Nanobody design against a Bacillales SCP2 domain-containing protein

A phenylalanine at the end of a strand, just where the chain turns through a glycine toward a helix, is the most distinctive residue of this site. The target is an SCP2 domain-containing protein from Bacillales, possibly a single domain of it, and the binder is a 118-residue nanobody (VHH).

Target sequence: MGNPLNALSLDEIWAKIGQELEAKPEPIQDEHIRYEFIIDEKGEVTRWQLLLDKGRAEIFPGIAGEPACTLELSGKHFRKLLTGDLNSMAAFMTGKLKVFGNVGFALKLENLLKEYQFTG

Starting nanobody: EVQLQESGGGLVQAGGSLRLSCAASGSTFSTLIMGWYRQAPGKQREVVAVILSDGSAYYVDSVKGRFTISRDNAKNTVYLQMNSLKPEDTAVYYCNVLPQRPGYPPEWGKGTLVTVSS

All structures and outcomes here are computed, with each effect judged by comparing predicted interfaces, so nothing has been measured. Residues are numbered sequentially along each chain, not by an antibody scheme. Swaps are always in the binder, and target residues are marked as such. Each mutant is built on and compared with the working design, meaning the best so far. At first that is the starting nanobody, which the prediction cannot place reliably on the target.

1. What happens when CDR3 takes Leu98 to Lys, Arg101 to Trp and Pro102 to Tyr together? None of the old residues has a known partner, since the starting pose is uncertain. The mutant scores below the working design. It has no dependable pose either, so contacts cannot explain the drop, and no single swap can be blamed.

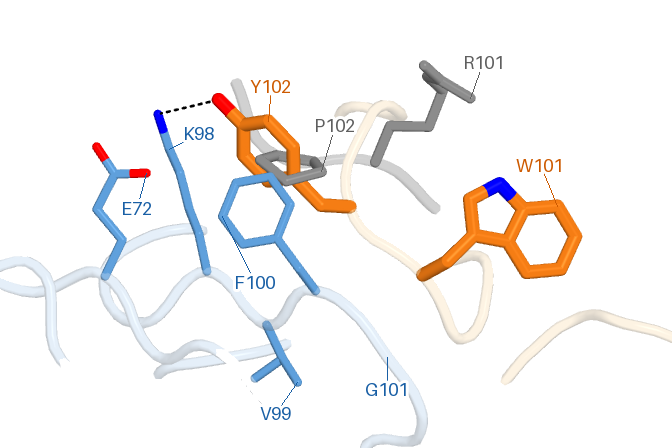
Pro102 to Tyr and Arg101 to Trp near target Glu72, Lys98, Val99, Phe100 and Gly101, with old side chains gray, new ones orange and target residues blue. Dashes in these pictures mark polar contacts in a single prediction; the discussion ignores those that don't recur across predictions.

2. How does Leu98 to Gln fare alone? This CDR3 leucine has no established contact, and glutamine offers a polar amide in place of its greasy tip. The modelled interface deteriorates. The binder's placement stays uncertain, leaving no way to tell what the amide meets.

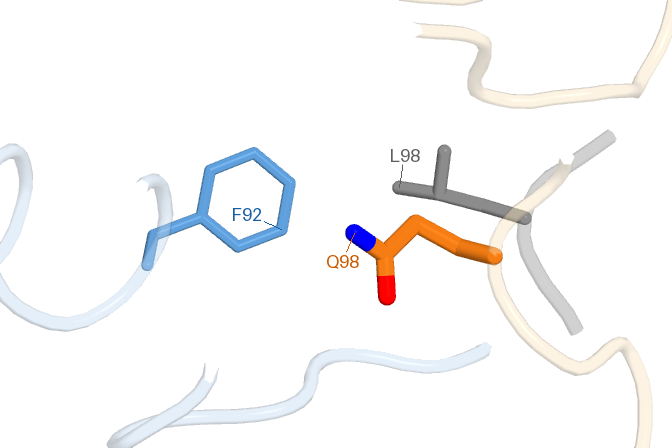
Leu98 to Gln, with target Phe92.

3. What comes of Leu98 to Val, Pro99 to Leu and Pro102 to Arg? All three lie in CDR3, with no contacts that can be trusted. This mutant is expected to be a weaker binder, and its pose remains unsettled. Removing two prolines may loosen the loop, but that is an inference from chemistry alone.

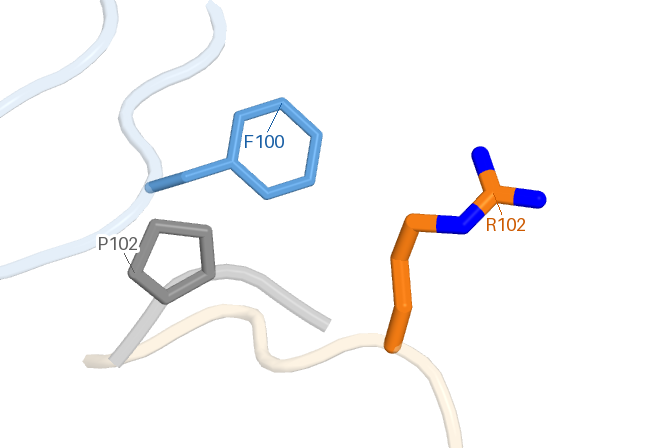
Pro102 to Arg, with target Phe100.

4. What does the conservative swap Leu98 to Ile do? The leucine still has no known partner, and isoleucine keeps its size while moving the branch closer to the backbone. The result scores below the working design. Neither version has a reliable pose from which to read a cause.

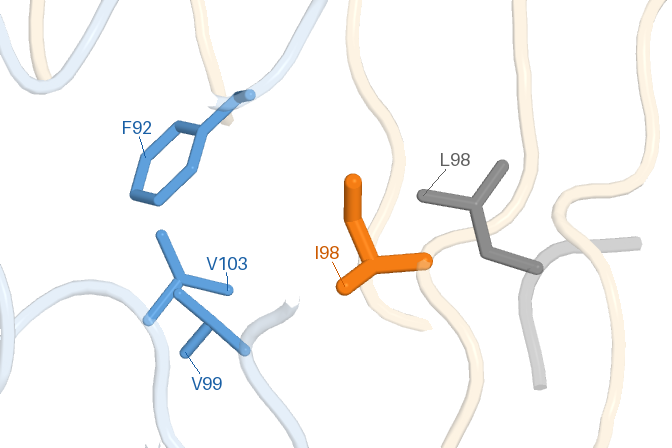
Leu98 to Ile, with target Phe92, Val99 and Val103.

5. What is the effect of Arg101 to Tyr? The swap trades a positive CDR3 side chain, whose contacts are unknown, for a neutral aromatic ring. Predicted binding weakens. The mutant finds no definite position on the target, so the role of the charge stays open.

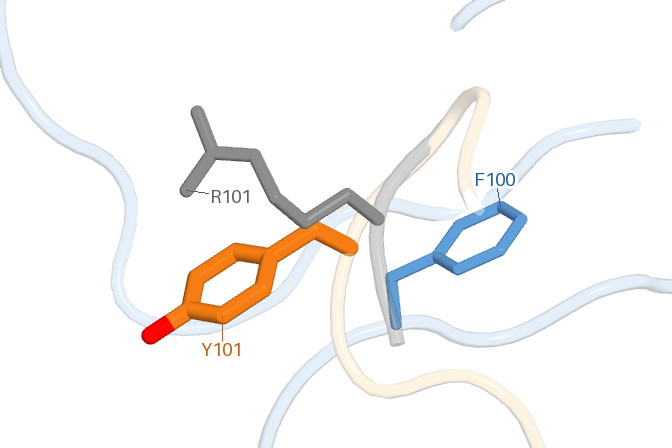
Arg101 to Tyr, with target Phe100.

6. How does CDR3 respond to Pro102 to Gly? The proline has no assignable contact, and the swap replaces the most constrained residue with the most flexible. The modelled interface deteriorates, with the pose still in doubt. A floppier loop is a possible reason, though no contact confirms it.

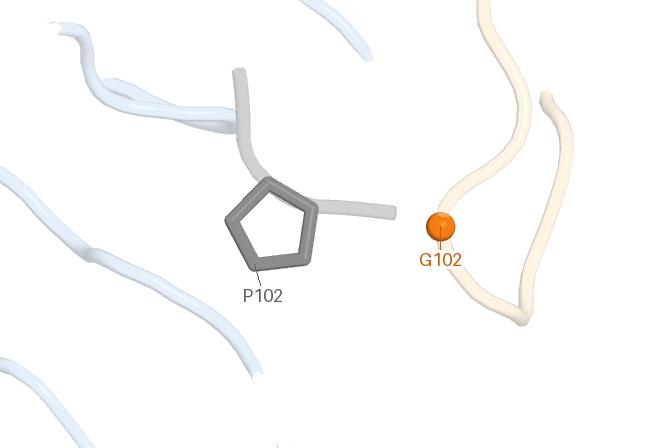
Pro102 to Gly, with no target residue close enough to draw.

7. What if Ile33 to Met in CDR1 and Tyr58 to Phe in CDR2 accompany Pro102 to Gly in CDR3? No partner can be named for any of the old residues. The mutant scores below the starting nanobody, which remains the working design. Its placement is again unreliable. The glycine is unfavorable alone, so little can be concluded about the other two swaps.

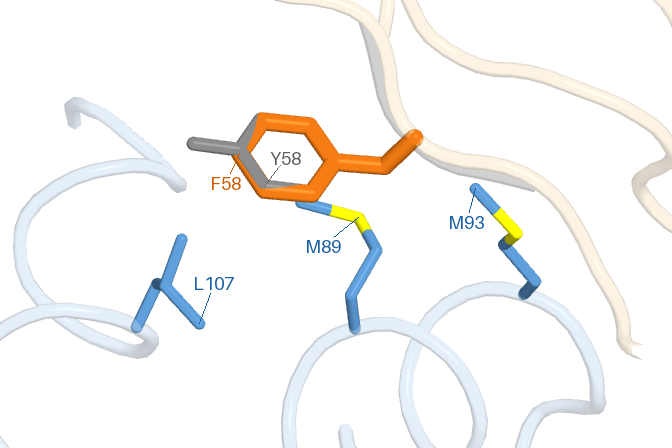
Tyr58 to Phe, with target Met89, Met93 and Leu107.

8. What does Ile33 to Asp do in CDR1? A hydrophobic residue with no known contact gives way to a short, negatively charged one. The modelled interface improves, and this mutant becomes the working design. There is now a credible pose, in which Asp33 hydrogen-bonds to the backbone of target Val103. A carboxylate can accept a bond from a backbone NH, as isoleucine and methionine side chains cannot do effectively, and this probably helps fix the binder in place.

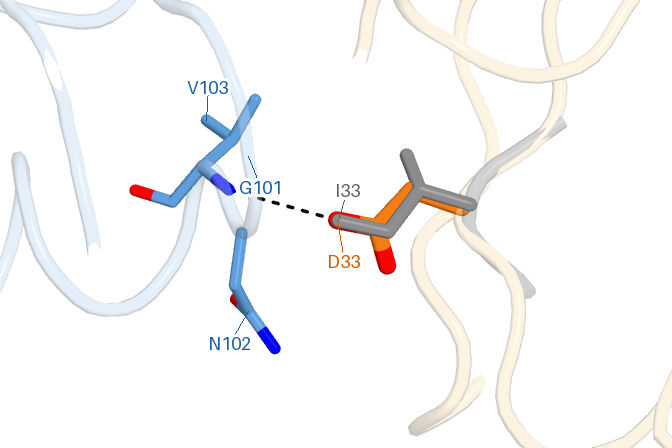
Ile33 to Asp, with target Gly101, Asn102 and Val103.

9. Does Thr31 to Ser, nearby in CDR1, make a difference? The threonine has no lasting contact with the target. The mutant scores about level with the working design and is not kept. Serine makes no stable contact either, so the missing methyl group seems to have had no job at the interface.

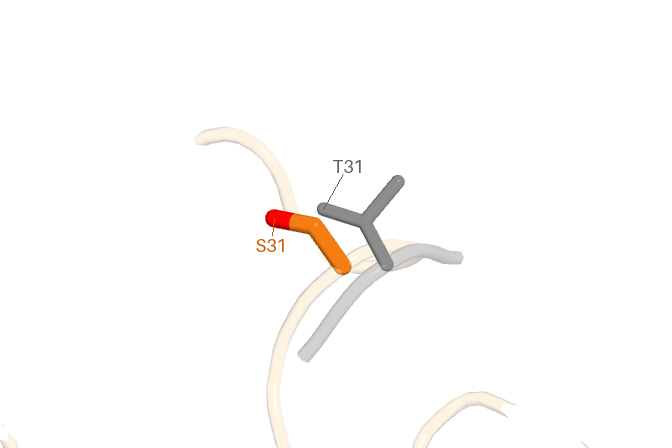
Thr31 to Ser, with no target residue close enough to draw.

10. What follows from Tyr59 to Met in CDR2? The tyrosine only grazes target Met93. The modelled interface is essentially unchanged, and Tyr59 stays. Methionine brushes the same residue just as lightly, which suggests that this position lies at the rim and does not need a ring.

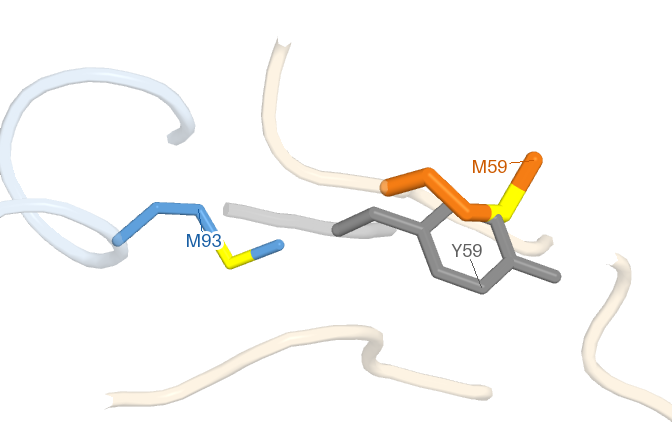
Tyr59 to Met, with target Met93.

11. And what of Tyr59 to Phe? This keeps the ring of the residue that skims target Met93 and removes only its hydroxyl. Predicted binding holds steady, so the working design stays as it is. Phenylalanine makes the same faint contact. With three side chains performing alike, the interface appears to ask little of this position.

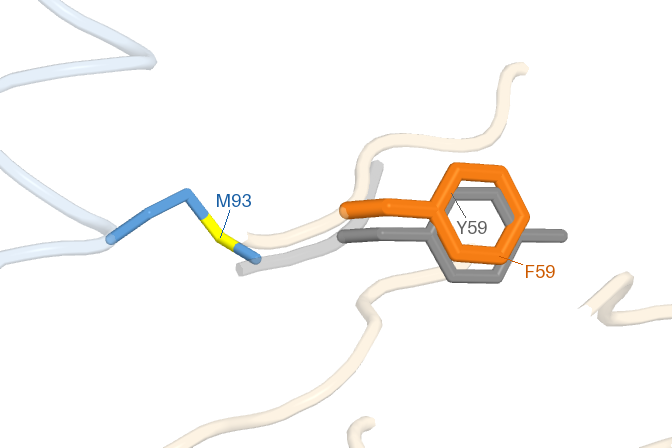
Tyr59 to Phe, with target Met93.

12. How does Pro99 to Leu fare in CDR3? The proline rests against target Phe100, and its backbone hydrogen-bonds to the backbone of target Gly101. The mutant scores far below the working design and is discarded. It no longer has a trustworthy pose. Leucine is hydrophobic too and retains the backbone carbonyl, so the likely loss is the proline ring, which both shapes the loop and fits against the aromatic side chain.

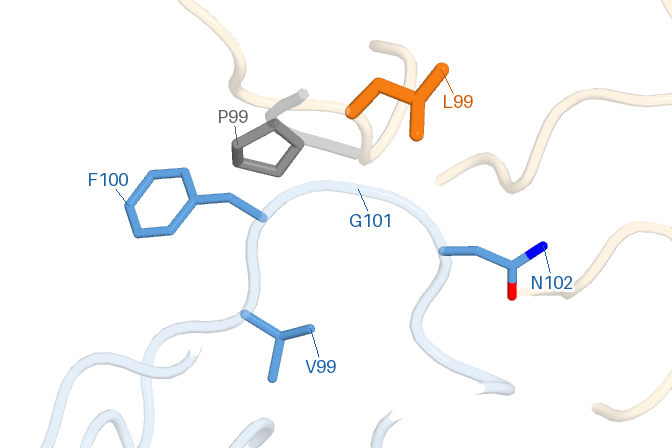
Pro99 to Leu, with target Val99, Phe100, Gly101 and Asn102.

13. What does Leu98 to Gln do now that Asp33 is present? In the working design, the leucine packs against target Phe92 and Val103. This mutant is expected to be a much stronger binder, and it becomes the working design. Gln98 keeps that packing and adds hydrogen bonds to the backbone of target Val99 and Gly101, while binder Gln100 gives up its backbone bond to target Gly101. Glutamine seems to suit a spot where nonpolar side chains border available backbone groups, its stem serving the former and its amide the latter. The same swap is unfavorable in mutant 2, which differs only in having Ile33. The benefit therefore depends on position 33, perhaps because the aspartate establishes a pose that the amide can use.

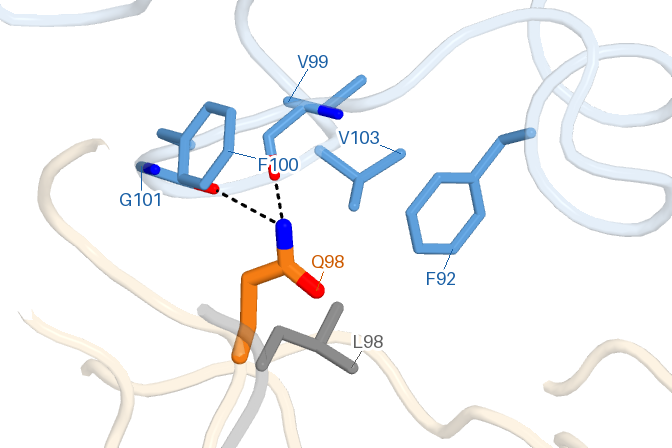
Leu98 to Gln, with target Phe92, Val99, Phe100, Gly101 and Val103.

14. What happens with Met34 to Leu in CDR1, plus Gln98 to Leu and Pro99 to Gln in CDR3? Met34 has no steady partner on the target. Gln98 lies against target Phe92 and Val103 and bonds to the backbone of target Val99 and Gly101, while Pro99 meets target Phe100 and the Gly101 backbone. The modelled interface deteriorates sharply, and the swaps are dropped. The pose becomes uncertain. Returning to Leu98 undoes the previous gain, but that residue supported a pose before, so losing the proline probably contributes, as mutant 12 suggests. The effect of Leu34 cannot be separated out.

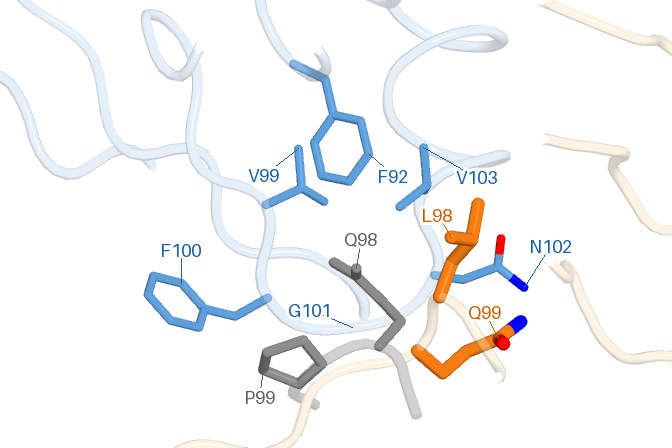
Gln98 to Leu and Pro99 to Gln, with target Phe92, Val99, Phe100, Gly101, Asn102 and Val103.

15. What does Thr28 to Ile change in CDR1? The threonine does not consistently touch the target. The mutant scores about the same as the working design and is set aside. Isoleucine finds no regular partner either, so the added hydrophobic surface apparently has nothing to pack against.

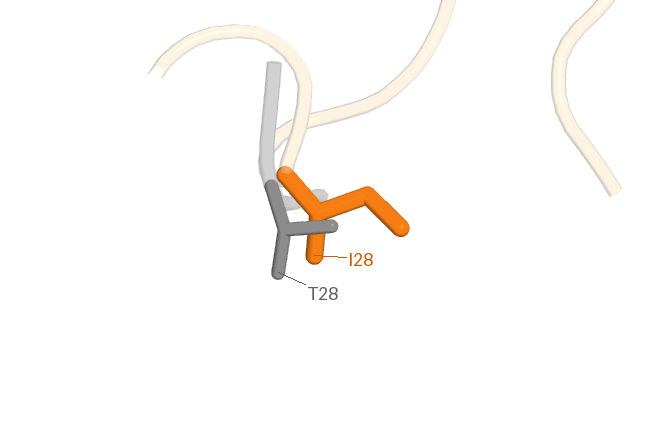
Thr28 to Ile, with no target residue close enough to draw.

16. How does Pro106 to Arg fare, late in CDR3? This proline makes no sustained contact with the target. Expected binding is about the same, and the swap is not adopted. Arginine also stays out of steady contact. The contrast with Pro99 suggests that a proline's value depends on where in the loop it sits.

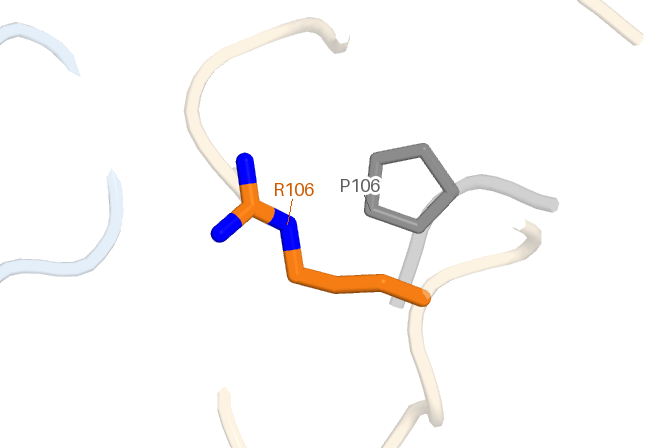
Pro106 to Arg, with no target residue close enough to draw.

17. What results from Ser53 to Asn in CDR2, together with Tyr104 to Arg and Pro106 to Arg in CDR3? Ser53 just brushes target Asn102, and the other two have no stable contacts. The mutant scores above the working design and replaces it, carrying all three swaps forward. Asn53 touches target Asn102 only lightly, neither arginine gains a steady partner, and binder Pro102 loses its packing on target Thr70. These contacts do not explain the gain. Arg106 makes no difference alone and the other swaps are untested singly, so the credit belongs to the set.

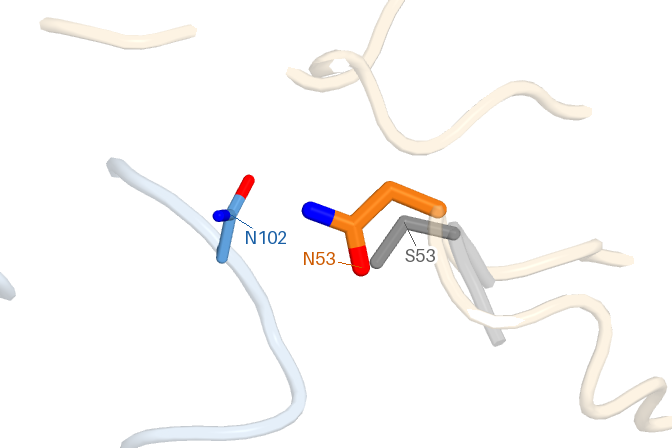
Ser53 to Asn, with target Asn102.

18. What about Val50 to Tyr in CDR2, with Arg101 to Tyr and Pro102 to Ser in CDR3? Val50 sits against target Phe92 and Met93, Arg101 forms a salt bridge with target Glu66, and Pro102 packs on target Ile38 and Phe100. This mutant is expected to be a much weaker binder and is not kept. No convincing pose survives. Tyrosine may be too bulky for the valine's place, the salt bridge loses its positive charge, and serine lacks proline's nonpolar ring. Any or all of these could be responsible.

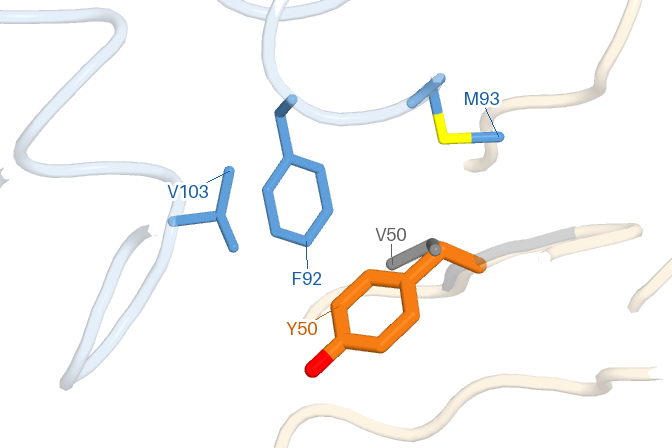
Val50 to Tyr, with target Phe92, Met93 and Val103.

19. What does Arg101 to Lys do? The arginine pairs with target Glu66, and lysine offers the same charge on a smaller end group. The modelled interface is no better or worse to speak of, so Arg101 stays. Lysine keeps the salt bridge, and binder Pro102 regains its contact with target Thr70. Either long, positive side chain seems able to serve here.

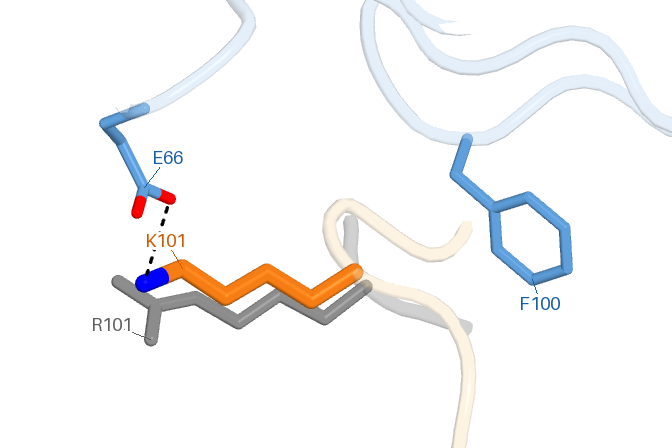
Arg101 to Lys, with target Glu66 and Phe100.

The best design overall is mutant 17, which carries Ile33 to Asp, Ser53 to Asn, Leu98 to Gln, Tyr104 to Arg and Pro106 to Arg. It scores far above the starting nanobody, and its interface is predicted with confidence.

Final nanobody: EVQLQESGGGLVQAGGSLRLSCAASGSTFSTLDMGWYRQAPGKQREVVAVILNDGSAYYVDSVKGRFTISRDNAKNTVYLQMNSLKPEDTAVYYCNVQPQRPGRPREWGKGTLVTVSS

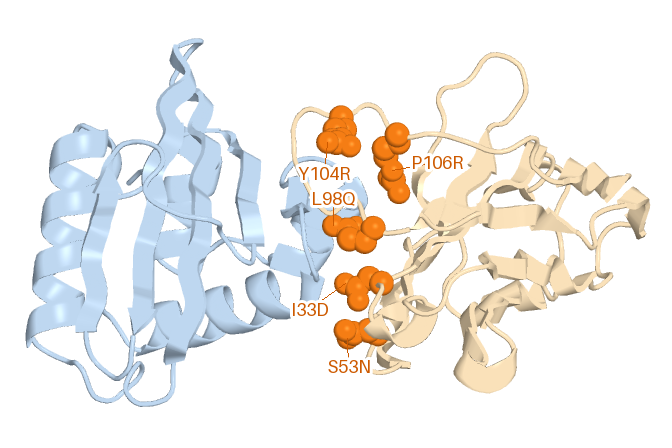
The whole final complex, with the target pale blue, the binder pale orange and side chains that differ from the start as orange spheres.

What does this target want from a binder? Above all, the predictions favor polar side chains that reach its backbone from Val99 to Val103. Binder position 33 is best served by a short hydrogen-bond acceptor, aspartate, which bonds to target Val103 and packs on target Asn102. With that in place, position 98 favors glutamine, which combines packing on target Phe92 and Val103 with bonds to the backbone of target Val99 and Gly101.

Around these bonds, the predictions favor retaining the shape and charge of CDR3. Binder Pro99 and Pro102 both lie against target Phe100, Pro102 also meets target Ile38, and Gln100 rests on target Gly101. The evidence is clearest for Pro99. Position 101 can hold arginine or lysine opposite target Glu66.

The target's helical side is met by nonpolar surfaces. Binder Val47 in the framework covers target Met93, Val50 covers target Phe92 and Met93, Leu52 meets target Val103, and Tyr58 meets target Met89. None of these is swapped alone, so their support comes mainly from the modelled structure.

The predictions argue against replacing Pro99, returning to purely hydrophobic residues at 33 or 98, or combining extra bulk at 50 with loss of the charge at 101 and the ring at 102. Binder positions 28, 31, 59 and 106 tolerate the single swaps tried but gain nothing from them.